# Nanobody edits at a helical site on a DUF86 protein

A methionine, flanked by other nonpolar side chains, lay on a largely helical face of the DUF86 domain-containing protein from Schaalia cardiffensis. This face was the target of a 118-residue nanobody. All structures and outcomes were computed, with each effect inferred by comparing predicted interfaces, and none was measured.

Target sequence: MTRESVSVEELIAALNELKAQVEWIVERGHGAFVASTSEAGVLQLAASHAVIRLQAIIEDFPEGFTQNNSDLPFPLVRGMRNRMAHGYHEIDPQILWRTAERDLPDLIESLLHHLDSSQ

Starting nanobody: EVQLVESGGGLVQPGGSLRLSCTASGMGFTIIGMGWYRQAPGNQRELAATIFLEVLTAYADSVKGRFTISRDKNTVYLQMNSLKPEDTAVYYCHLAAISSGGKLRQYWGQGTQVTVSS

Computed backbone of the complex, before any changes:
Amino acid sequence: MTRESVSVEELIAALNELKAQVEWIVERGHGAFVASTSEAGVLQLAASHAVIRLQAIIEDFPEGFTQNNSDLPFPLVRGMRNRMAHGYHEIDPQILWRTAERDLPDLIESLLHHLDSSQ
Amino acid sequence: EVQLVESGGGLVQPGGSLRLSCTASGMGFTIIGMGWYRQAPGNQRELAATIFLEVLTAYADSVKGRFTISRDKNTVYLQMNSLKPEDTAVYYCHLAAISSGGKLRQYWGQGTQVTVSS
């Protein structure tokens, strides 16, 4: 059950890749995101997956790093590790849009800042 | 400064229901996640339920199907149905947020006692 540890470099790369994907989704625009179209459905699935992906990246933060950065919200994230399968529950497209447009980018940048400062 | 105000605990019979609430107040913070952890006598604190970025929920296996977490702006709720004696614990509100200056921080409530007993 022991997972191979993920390097800080790998975490930074994953975060930057996710940031680029989220930026692409937002670039499609609010109207395309919330419409009753197949395109909107794909965009909403992508945004939902981005949240799930980010949660998984945070769970891979090394124990030594977390102890040196005690104010990181790891109890929240680590509590999720073995609990929920990714749900198939519907999420309000307006909530997903705000998450993709603002909350995801803000969190990604905050995490990148913490990882860069630790180097 | 962020403050957490918890309410809703108490004494209930097995099979009963309780609804916990926790409101985060203050200035200059962005909520990343909220939830509840619980600690029964003689045990370690454990996750009961959490909601991450208003999108992803997680529950302890022992409460799935009985507890429901939801969030409305700065307030998180835990609806606890079909309560069992093993749900007896202190329930702590947990907040993860980005504070001023972009720092990730976590906050814990003072705890609310839930007692399920005949």
């Amino acid at each position: 059950m022991t997972r191979e540890s993920v390097s800080v470099e790998e975490l930074i790369a994953a975060l930057n890749e996710l940031k680029a994907q989220v930026e692409w989704i937002v670039e499609r625009g609010h109207g395309a995101f919330v419409a009753s179209t197949s395109e909107a459905g794909v965009l909403q699935l992508a945004a939902s997956h981005a949240v799930i992906r980010l949660q998984a990246i945070i769970e891979d933060f090394p124990e030594g790093f977390t102890q040196n950065n005690s104010d990181l919200p790891f109890p929240l994230v680590r509590g999720m590790r073995n609990r929920m399968a990714h749900g198939y529950h519907e999420i309000d497209p307006q909530i997903l849009w705000r998450t993709a447009e603002r909350d995801l980018p803000d969190l990604i940048e905050s995490l990148l800042h913490h990882l860069d400062s630790s180097q | 400064e962020v403050q957490l105000v918890e309410s809703g605990g108490g004494l209930v019979q097995p099979g009963g229901s309780l609804r916990l609430s926790c409101t985060a107040s203050g200035m200059g913070f962005t909520i990343i996640g909220m939830g509840w952890y619980r600690q029964a006598p003689g045990n370690q604190r454990e996750l009961a339920a959490t909601i991450f970025l208003e999108v992803l929920t997680a529950y302890a296996d022992s409460v799935k199907g009985r507890f429901t977490i939801s969030r409305d702006k700065n307030t998180v709720y835990l609806q606890m149905n079909s309560l069992k004696p093993e749900d007896t614990a202190v329930y702590y509100c947990h907040l993860a947020a980005i504070s001023s200056g972009g720092k990730l921080r976590q906050y814990w409530g003072q705890g609310t006692q839930v007692t399920v007993s005949s």

Residues are numbered sequentially along each chain, without an antibody numbering scheme. The methionine, target Met80, initially lay against the binder's CDR2, while CDR3 reached from target Asp71 to His114. Each step edited the binder and was compared with the reference, the best design up to that point.

## Leu56Ile

Leu56 in CDR2 packed against target Val51, Ile52, Gln55 and Met80. As a result of Leu56Ile, predicted affinity was neither gained nor lost, and the reference stood. Isoleucine gave up Gln55 but kept the nonpolar partners, suggesting that either isomer could cover this patch.

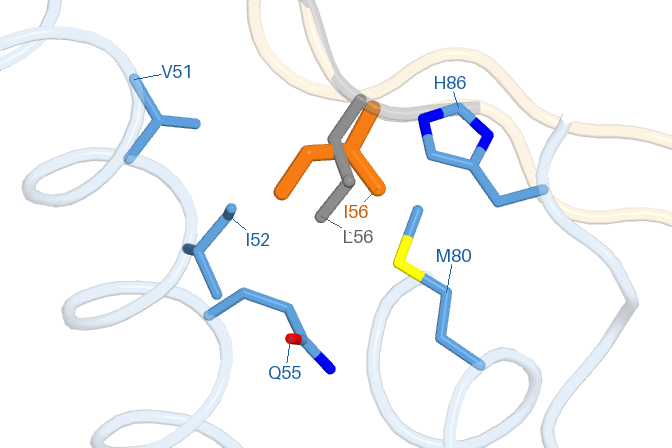
Leu56Ile beside target Val51, Ile52, Gln55 and Met80, with the old side chain gray, the new one orange and target residues blue. These views use one predicted model apiece and draw its polar contacts as dashes; some don't hold up in repeat predictions, and the text doesn't count them.

## Ile98Arg + Leu104Val

In CDR3, Ile98 rested on target Asp106 and Leu107, and Leu104 lay among target Leu72, Pro73, Leu107, Ser110, Leu111 and His114. If these edits were made, binding would be expected to be severely compromised, so neither was kept. The variant could not be placed reliably on the target. A charge beside Leu107 or an underfilled pocket at binder position 104 could each have been responsible.

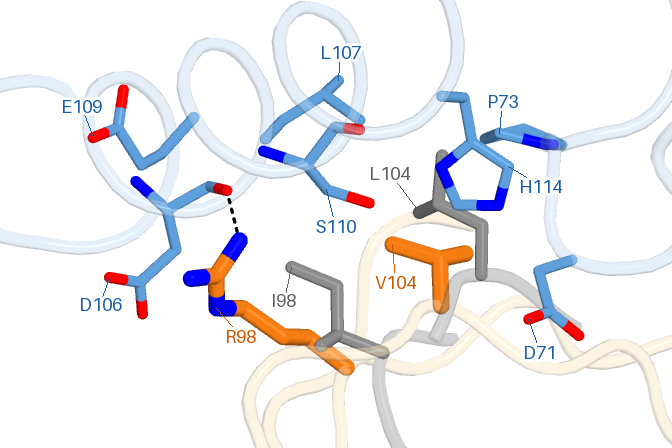
Ile98Arg and Leu104Val near target Pro73, Asp106, Leu107, Ser110 and His114.

## Arg105Asn

Arg105 in CDR3 formed a hydrogen bond between its backbone and that of target Asp71. Modelling Arg105Asn suggested unchanged binding, and arginine stayed. Asparagine only grazed Asp71, so the bond apparently contributed little in this design.

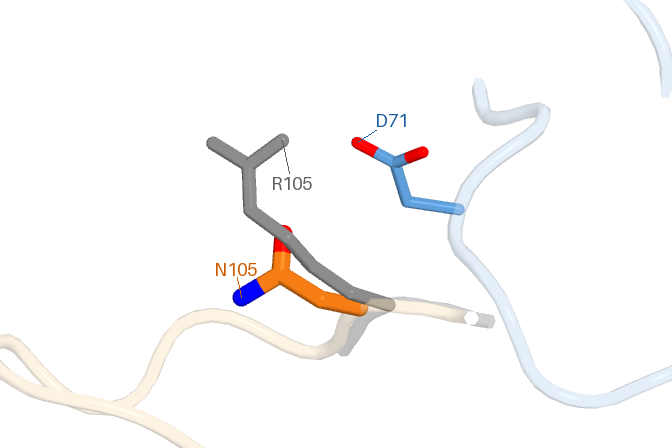
Arg105Asn beside target Asp71.

## Gly33Met + Leu104Trp

Gly33 in CDR1 scarcely reached target Leu76, while Leu104 occupied the pocket between target Leu72 and His114. The double variant was predicted to bind more strongly, and it became the reference.

Met33 packed on target Leu76, Val77 and Met80. Trp104 kept the leucine's partners, added Asp71 and hydrogen-bonded to Ser110. Elsewhere, binder Thr30 engaged target Asp103 and Asp106, while Tyr37 lost its hydrogen bonds to the target backbone. Both larger side chains plausibly filled spare nonpolar space, although their contributions could not be separated.

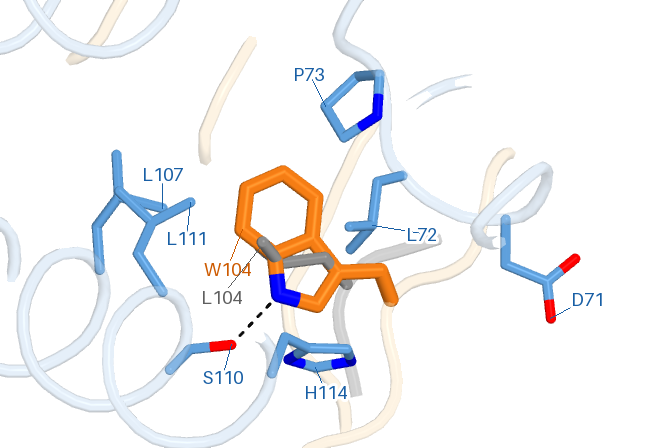
Leu104Trp among target Asp71, Leu72, Pro73, Leu107, Ser110, Leu111 and His114.

## His94Ile

His94, at the base of CDR3, lay against target Leu76. The predicted outcome of His94Ile was a large loss of affinity, and the edit was dropped. Isoleucine hardly reached Leu76, and binder Thr30 lost its hold on target Asp103 and Asp106. That distant change suggested that the histidine helped to position the binding loops.

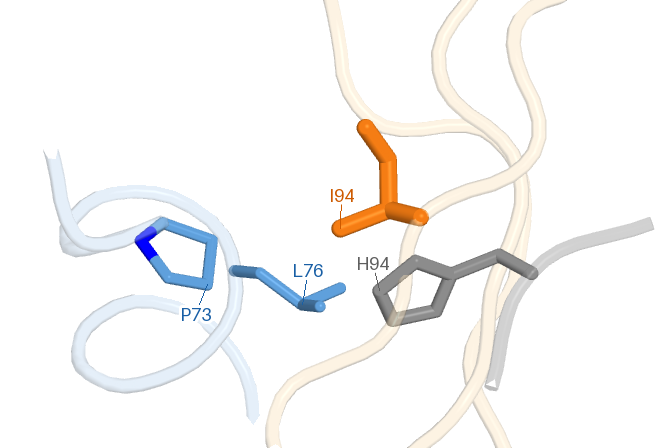
His94Ile near target Pro73 and Leu76.

## Gly102Val

Gly102 in CDR3 made only glancing contact with target Ser110 and His114. Following Gly102Val, the binder was expected to bind more strongly, and this variant became the reference. Valine packed on target His113 and its backbone hydrogen-bonded to His114, while binder Val55 gained target Ser48. The side chain probably covered unused helix surface and may also have stiffened the loop.

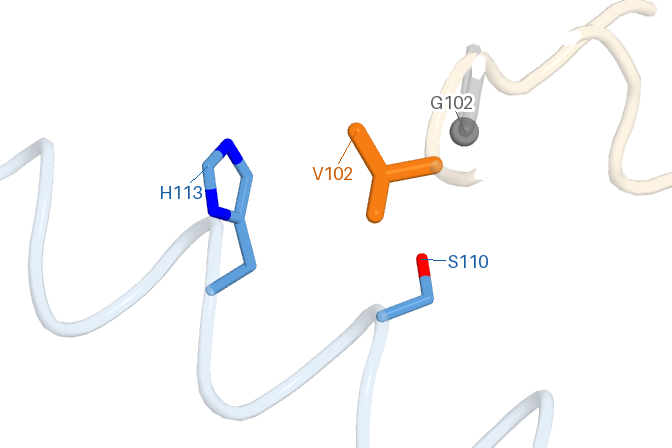
Gly102Val beside target Ser110 and His113.

## Thr57Lys

Thr57 in CDR2 shared a backbone hydrogen bond with target Ala85. Thr57Lys brought neither gain nor loss of computed affinity and was not adopted at this step. Lysine preserved the bond, as might be expected of a contact involving only main-chain atoms.

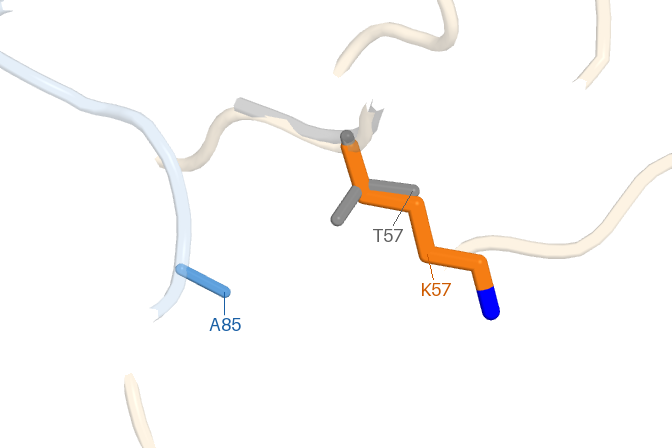
Thr57Lys beside target Ala85.

## Ala96Val

Ala96 in CDR3 sat against target Pro73. With Ala96Val, binding would be expected to weaken, so alanine remained. Valine still touched Pro73, but target Asp71 lost both its packing with binder Trp104 and a salt bridge that Arg105 had formed by then. The branched side chain may have displaced the loop in a space better suited to a methyl group.

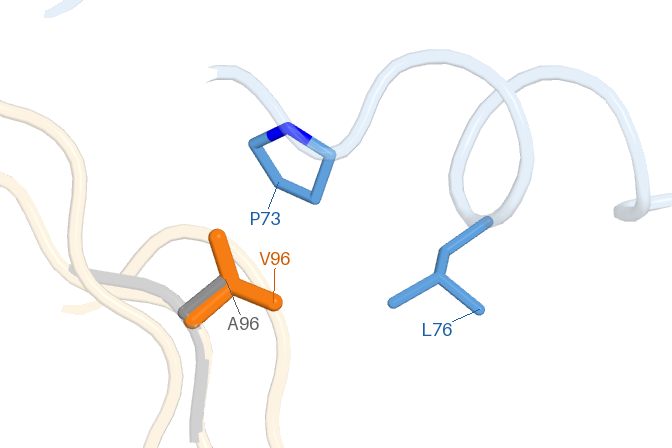
Ala96Val near target Pro73 and Leu76.

## Ile31Leu + Arg105Tyr

Ile31 in CDR1 just brushed target Asp103, and Arg105 formed its salt bridge with target Asp71. Modelling the pair suggested poorer binding, and the reference was retained. Leu31 had no persistent partner, Tyr105 made little contact with Asp71, and binder Ile98 left target Asp106. Losing the salt bridge may have mattered, but asparagine had been tolerated at 105 earlier, and the CDR1 edit could equally have been the cause.

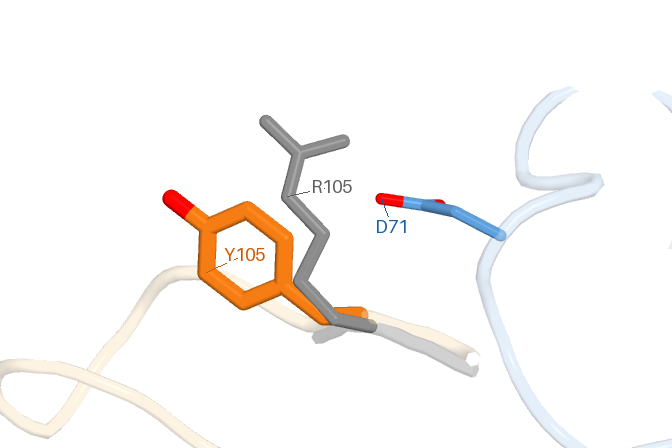
Arg105Tyr beside target Asp71.

## Leu53Ser + Trp104Tyr

Leu53 in CDR2 packed on target Val51, Asp103, Leu104 and Leu107, while the binder's Trp104 filled its pocket and bonded to target Ser110. This variant was predicted to bind far less strongly and was discarded. No dependable binding arrangement emerged. Both edits reduced nonpolar bulk at well-packed positions, a likely cost that could not be assigned to either alone.

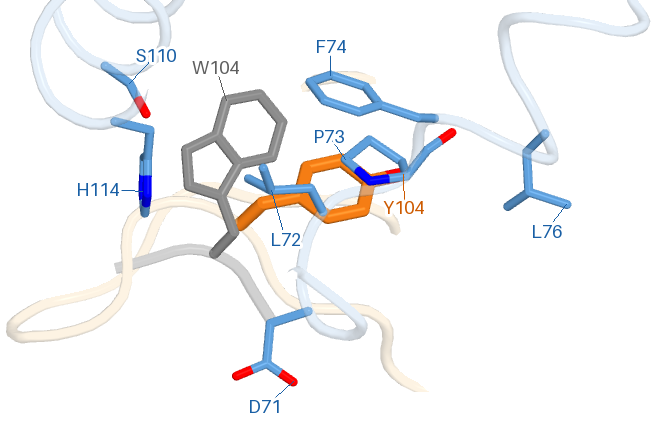
Trp104Tyr, with the variant laid onto the earlier design's pose, near target Leu72, Pro73, Ser110 and His114.

## Thr30Lys + Ile32Leu + Leu53Ser + Arg105Gln

In CDR1, Thr30 touched target Asp103 and hydrogen-bonded to Asp106, and Ile32 packed on target Leu107. Leu53 covered the patch around target Val51, and Arg105 paired with target Asp71. The prediction for these edits was a steep fall in affinity, and none was carried forward.

The binder shifted. Lys30 formed salt bridges with both helix aspartates but approached the like-charged target Arg102. Leu32 moved to target Asp103, Ser53 hydrogen-bonded to Thr99 and Asp103, and Gln105 had no lasting partner. Binder Phe52 also left target Val51 and Gln55. The new polar bonds apparently could not replace the lost nonpolar packing.

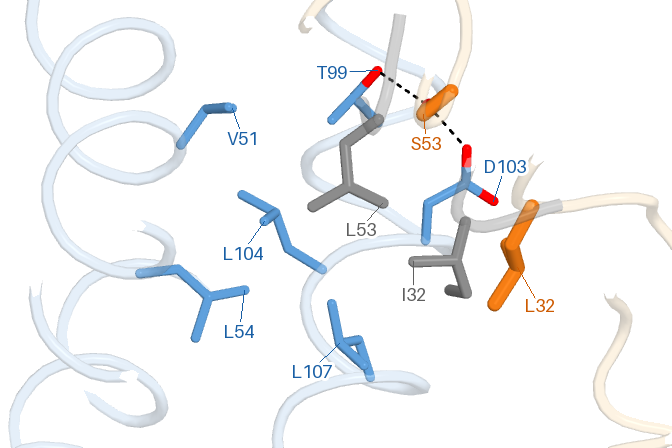
Leu53Ser and Ile32Leu near target Val51, Thr99, Asp103, Leu104 and Leu107.

## Tyr59Asp

Tyr59 in CDR2 was linked to target Arg83 by a backbone hydrogen bond. Following Tyr59Asp, the binder was predicted to bind about as strongly as before, leaving the reference in place. Despite its opposite charge, aspartate made only marginal contact with Arg83, and binder Lys64 lost that residue too. This edge of the site seemed tolerant.

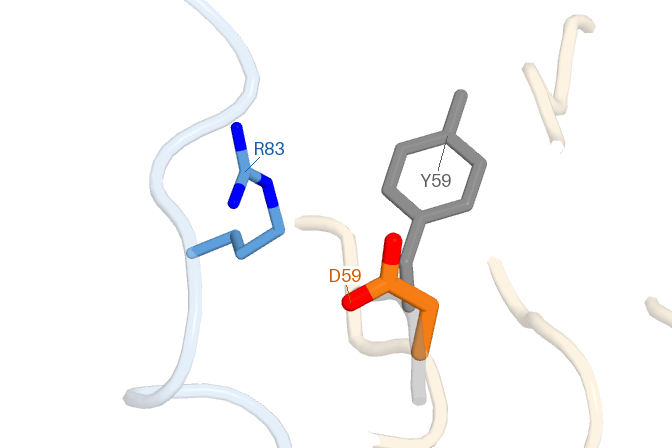
Tyr59Asp beside target Arg83.

## Leu53Ile + Glu54Ile + Leu56Val + Val102Pro

Leu53 and Leu56 both packed around target Val51, Glu54 touched target Ile95, and Val102 engaged target His113 and His114. As a result of these edits, much predicted affinity was lost, and the variant was set aside.

In an altered pose, Ile53 kept only target Leu107, Ile54 moved to Asp103, Val56 touched Met80 and Met84, and Pro102 met Phe61, Pro62 and Leu115. Both positions 53 and 56 had thus left Val51. Changed side-chain shapes in CDR2 or proline's constraint on CDR3 could have driven the movement.

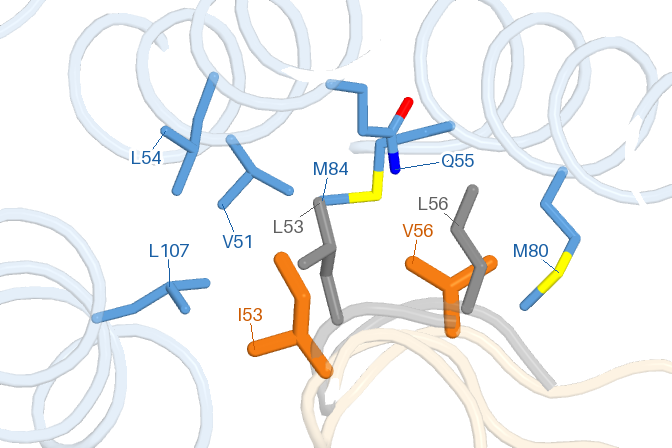
Leu56Val and Leu53Ile, with the old binder laid onto the new pose, near target Val51, Met80, Met84 and Leu107.

## Glu54Arg + Leu56Ile + Thr57Lys + Lys103Arg

Glu54 lay on target Ile95, Leu56 on Val51, Ile52, Gln55 and Met84, and Thr57 bonded to Ala85. Lys103 in CDR3 had no stable partner. With these edits, binding would be expected to improve, and all were carried into a new reference.

Arg54 kept Ile95 and formed a salt bridge with target Asp103, despite the nearby target Arg98. Ile56 exchanged Gln55 for Met80, Lys57 lost the Ala85 bond, and binder Arg103 remained unengaged. Because Leu56Ile and Thr57Lys had each been neutral alone, removing the acid near Asp103 was a plausible, though unisolated, explanation.

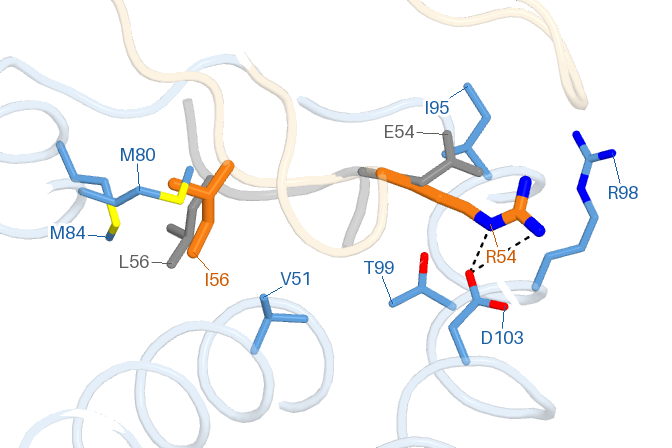
Leu56Ile and Glu54Arg near target Val51, Met80, Met84, Ile95, Arg98 and Asp103.

## Arg54Glu + Val102Gly + Trp104Leu + Arg105Gly

Arg54 paired with target Asp103, and Val102 packed on target Ser110 and His113. Trp104 now also reached target Phe65, Asn69 and Phe74, whereas Arg105 only skimmed Asp71. Modelling this set suggested much poorer binding, so the reference held.

The binder moved again. Glu54 formed salt bridges with target Arg98 and Arg102 but lay near Asp103. Gly102 made just a backbone bond to His114, Leu104 kept only Phe65 and Asn69, and Gly105 lost contact. Three edits undid parts of earlier gains, and the smaller CDR3 side chains probably anchored the loop less well.

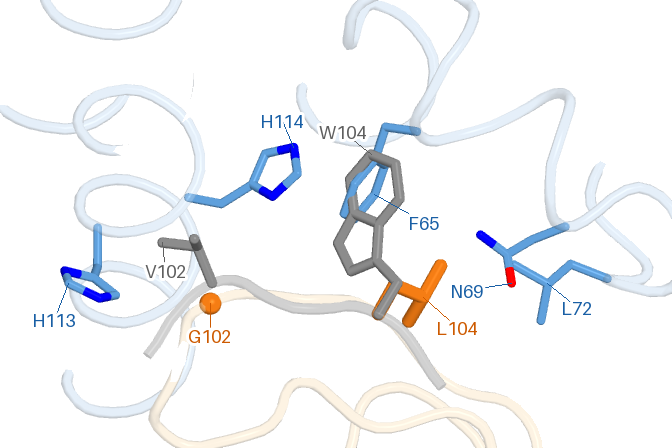
Trp104Leu and Val102Gly, with the old binder laid onto the new pose, near target Phe65, Asn69, Leu72, His113 and His114.

## Arg54Asn + Tyr59Asn

Arg54 touched target Ile95 and lay between the opposing charges of Asp103 and Arg98, while Tyr59 by now made slight contact with target Arg83. The variant was predicted to bind more strongly and became the reference.

Asn54 retained Ile95 and hydrogen-bonded to target Thr99. Backbone bonds returned between Asn59 and target Arg83 and between Lys57 and target Ala85. A neutral polar residue at 54 may have suited a spot where either charge met repulsion, though Asn59 could have shared the credit.

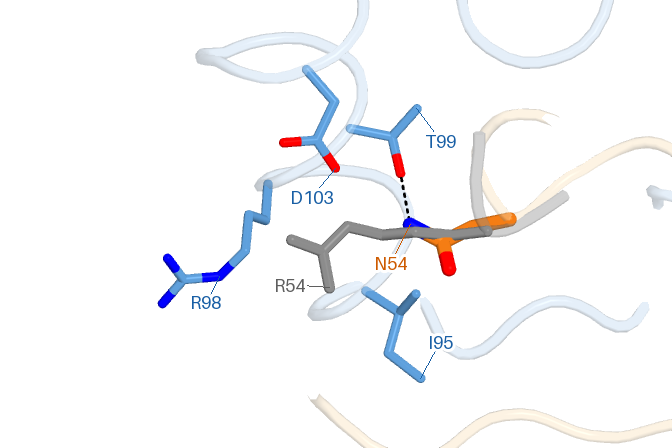
Arg54Asn among target Ile95, Arg98, Thr99 and Asp103.

## The final design and the preferences of the site

This last reference was the best overall, with a confidently modelled interface and far stronger predicted binding than the start. It carried Gly33Met + Glu54Asn + Leu56Ile + Thr57Lys + Tyr59Asn + Gly102Val + Lys103Arg + Leu104Trp.

Final nanobody: EVQLVESGGGLVQPGGSLRLSCTASGMGFTIIMMGWYRQAPGNQRELAATIFLNVIKANADSVKGRFTISRDKNTVYLQMNSLKPEDTAVYYCHLAAISSGVRWRQYWGQGTQVTVSS

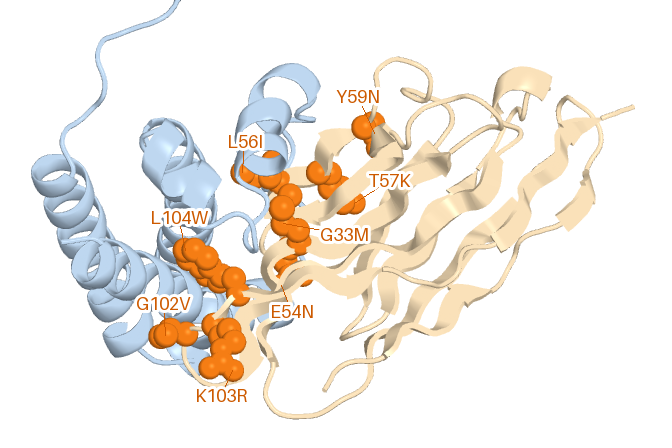
The final complex, with the target pale blue, the binder pale orange and side chains that differ from the start as orange spheres.

The predictions favored nonpolar coverage of two regions. Around target Val51, Met80 and Leu107, this came from binder Met33, Phe52, Leu53 and Val55, with leucine or isoleucine at 56 and isoleucines at 32 and 98. In the pocket lined by target Phe65, Leu72, Phe74 and Leu111, they favored a large aromatic, Trp104, with Val102 nearby against His113. At the polar margin, the best design placed Thr30 against target Asp106 and a neutral Asn54 against Thr99. Binder positions 57, 59 and 105 each tolerated a single substitution.

The models argued against replacing His94 with isoleucine or enlarging Ala96 to valine. With less certainty, since the edits came in groups, they also disfavored replacing Leu53, shrinking the residue at 104, and trading nonpolar packing for salt bridges.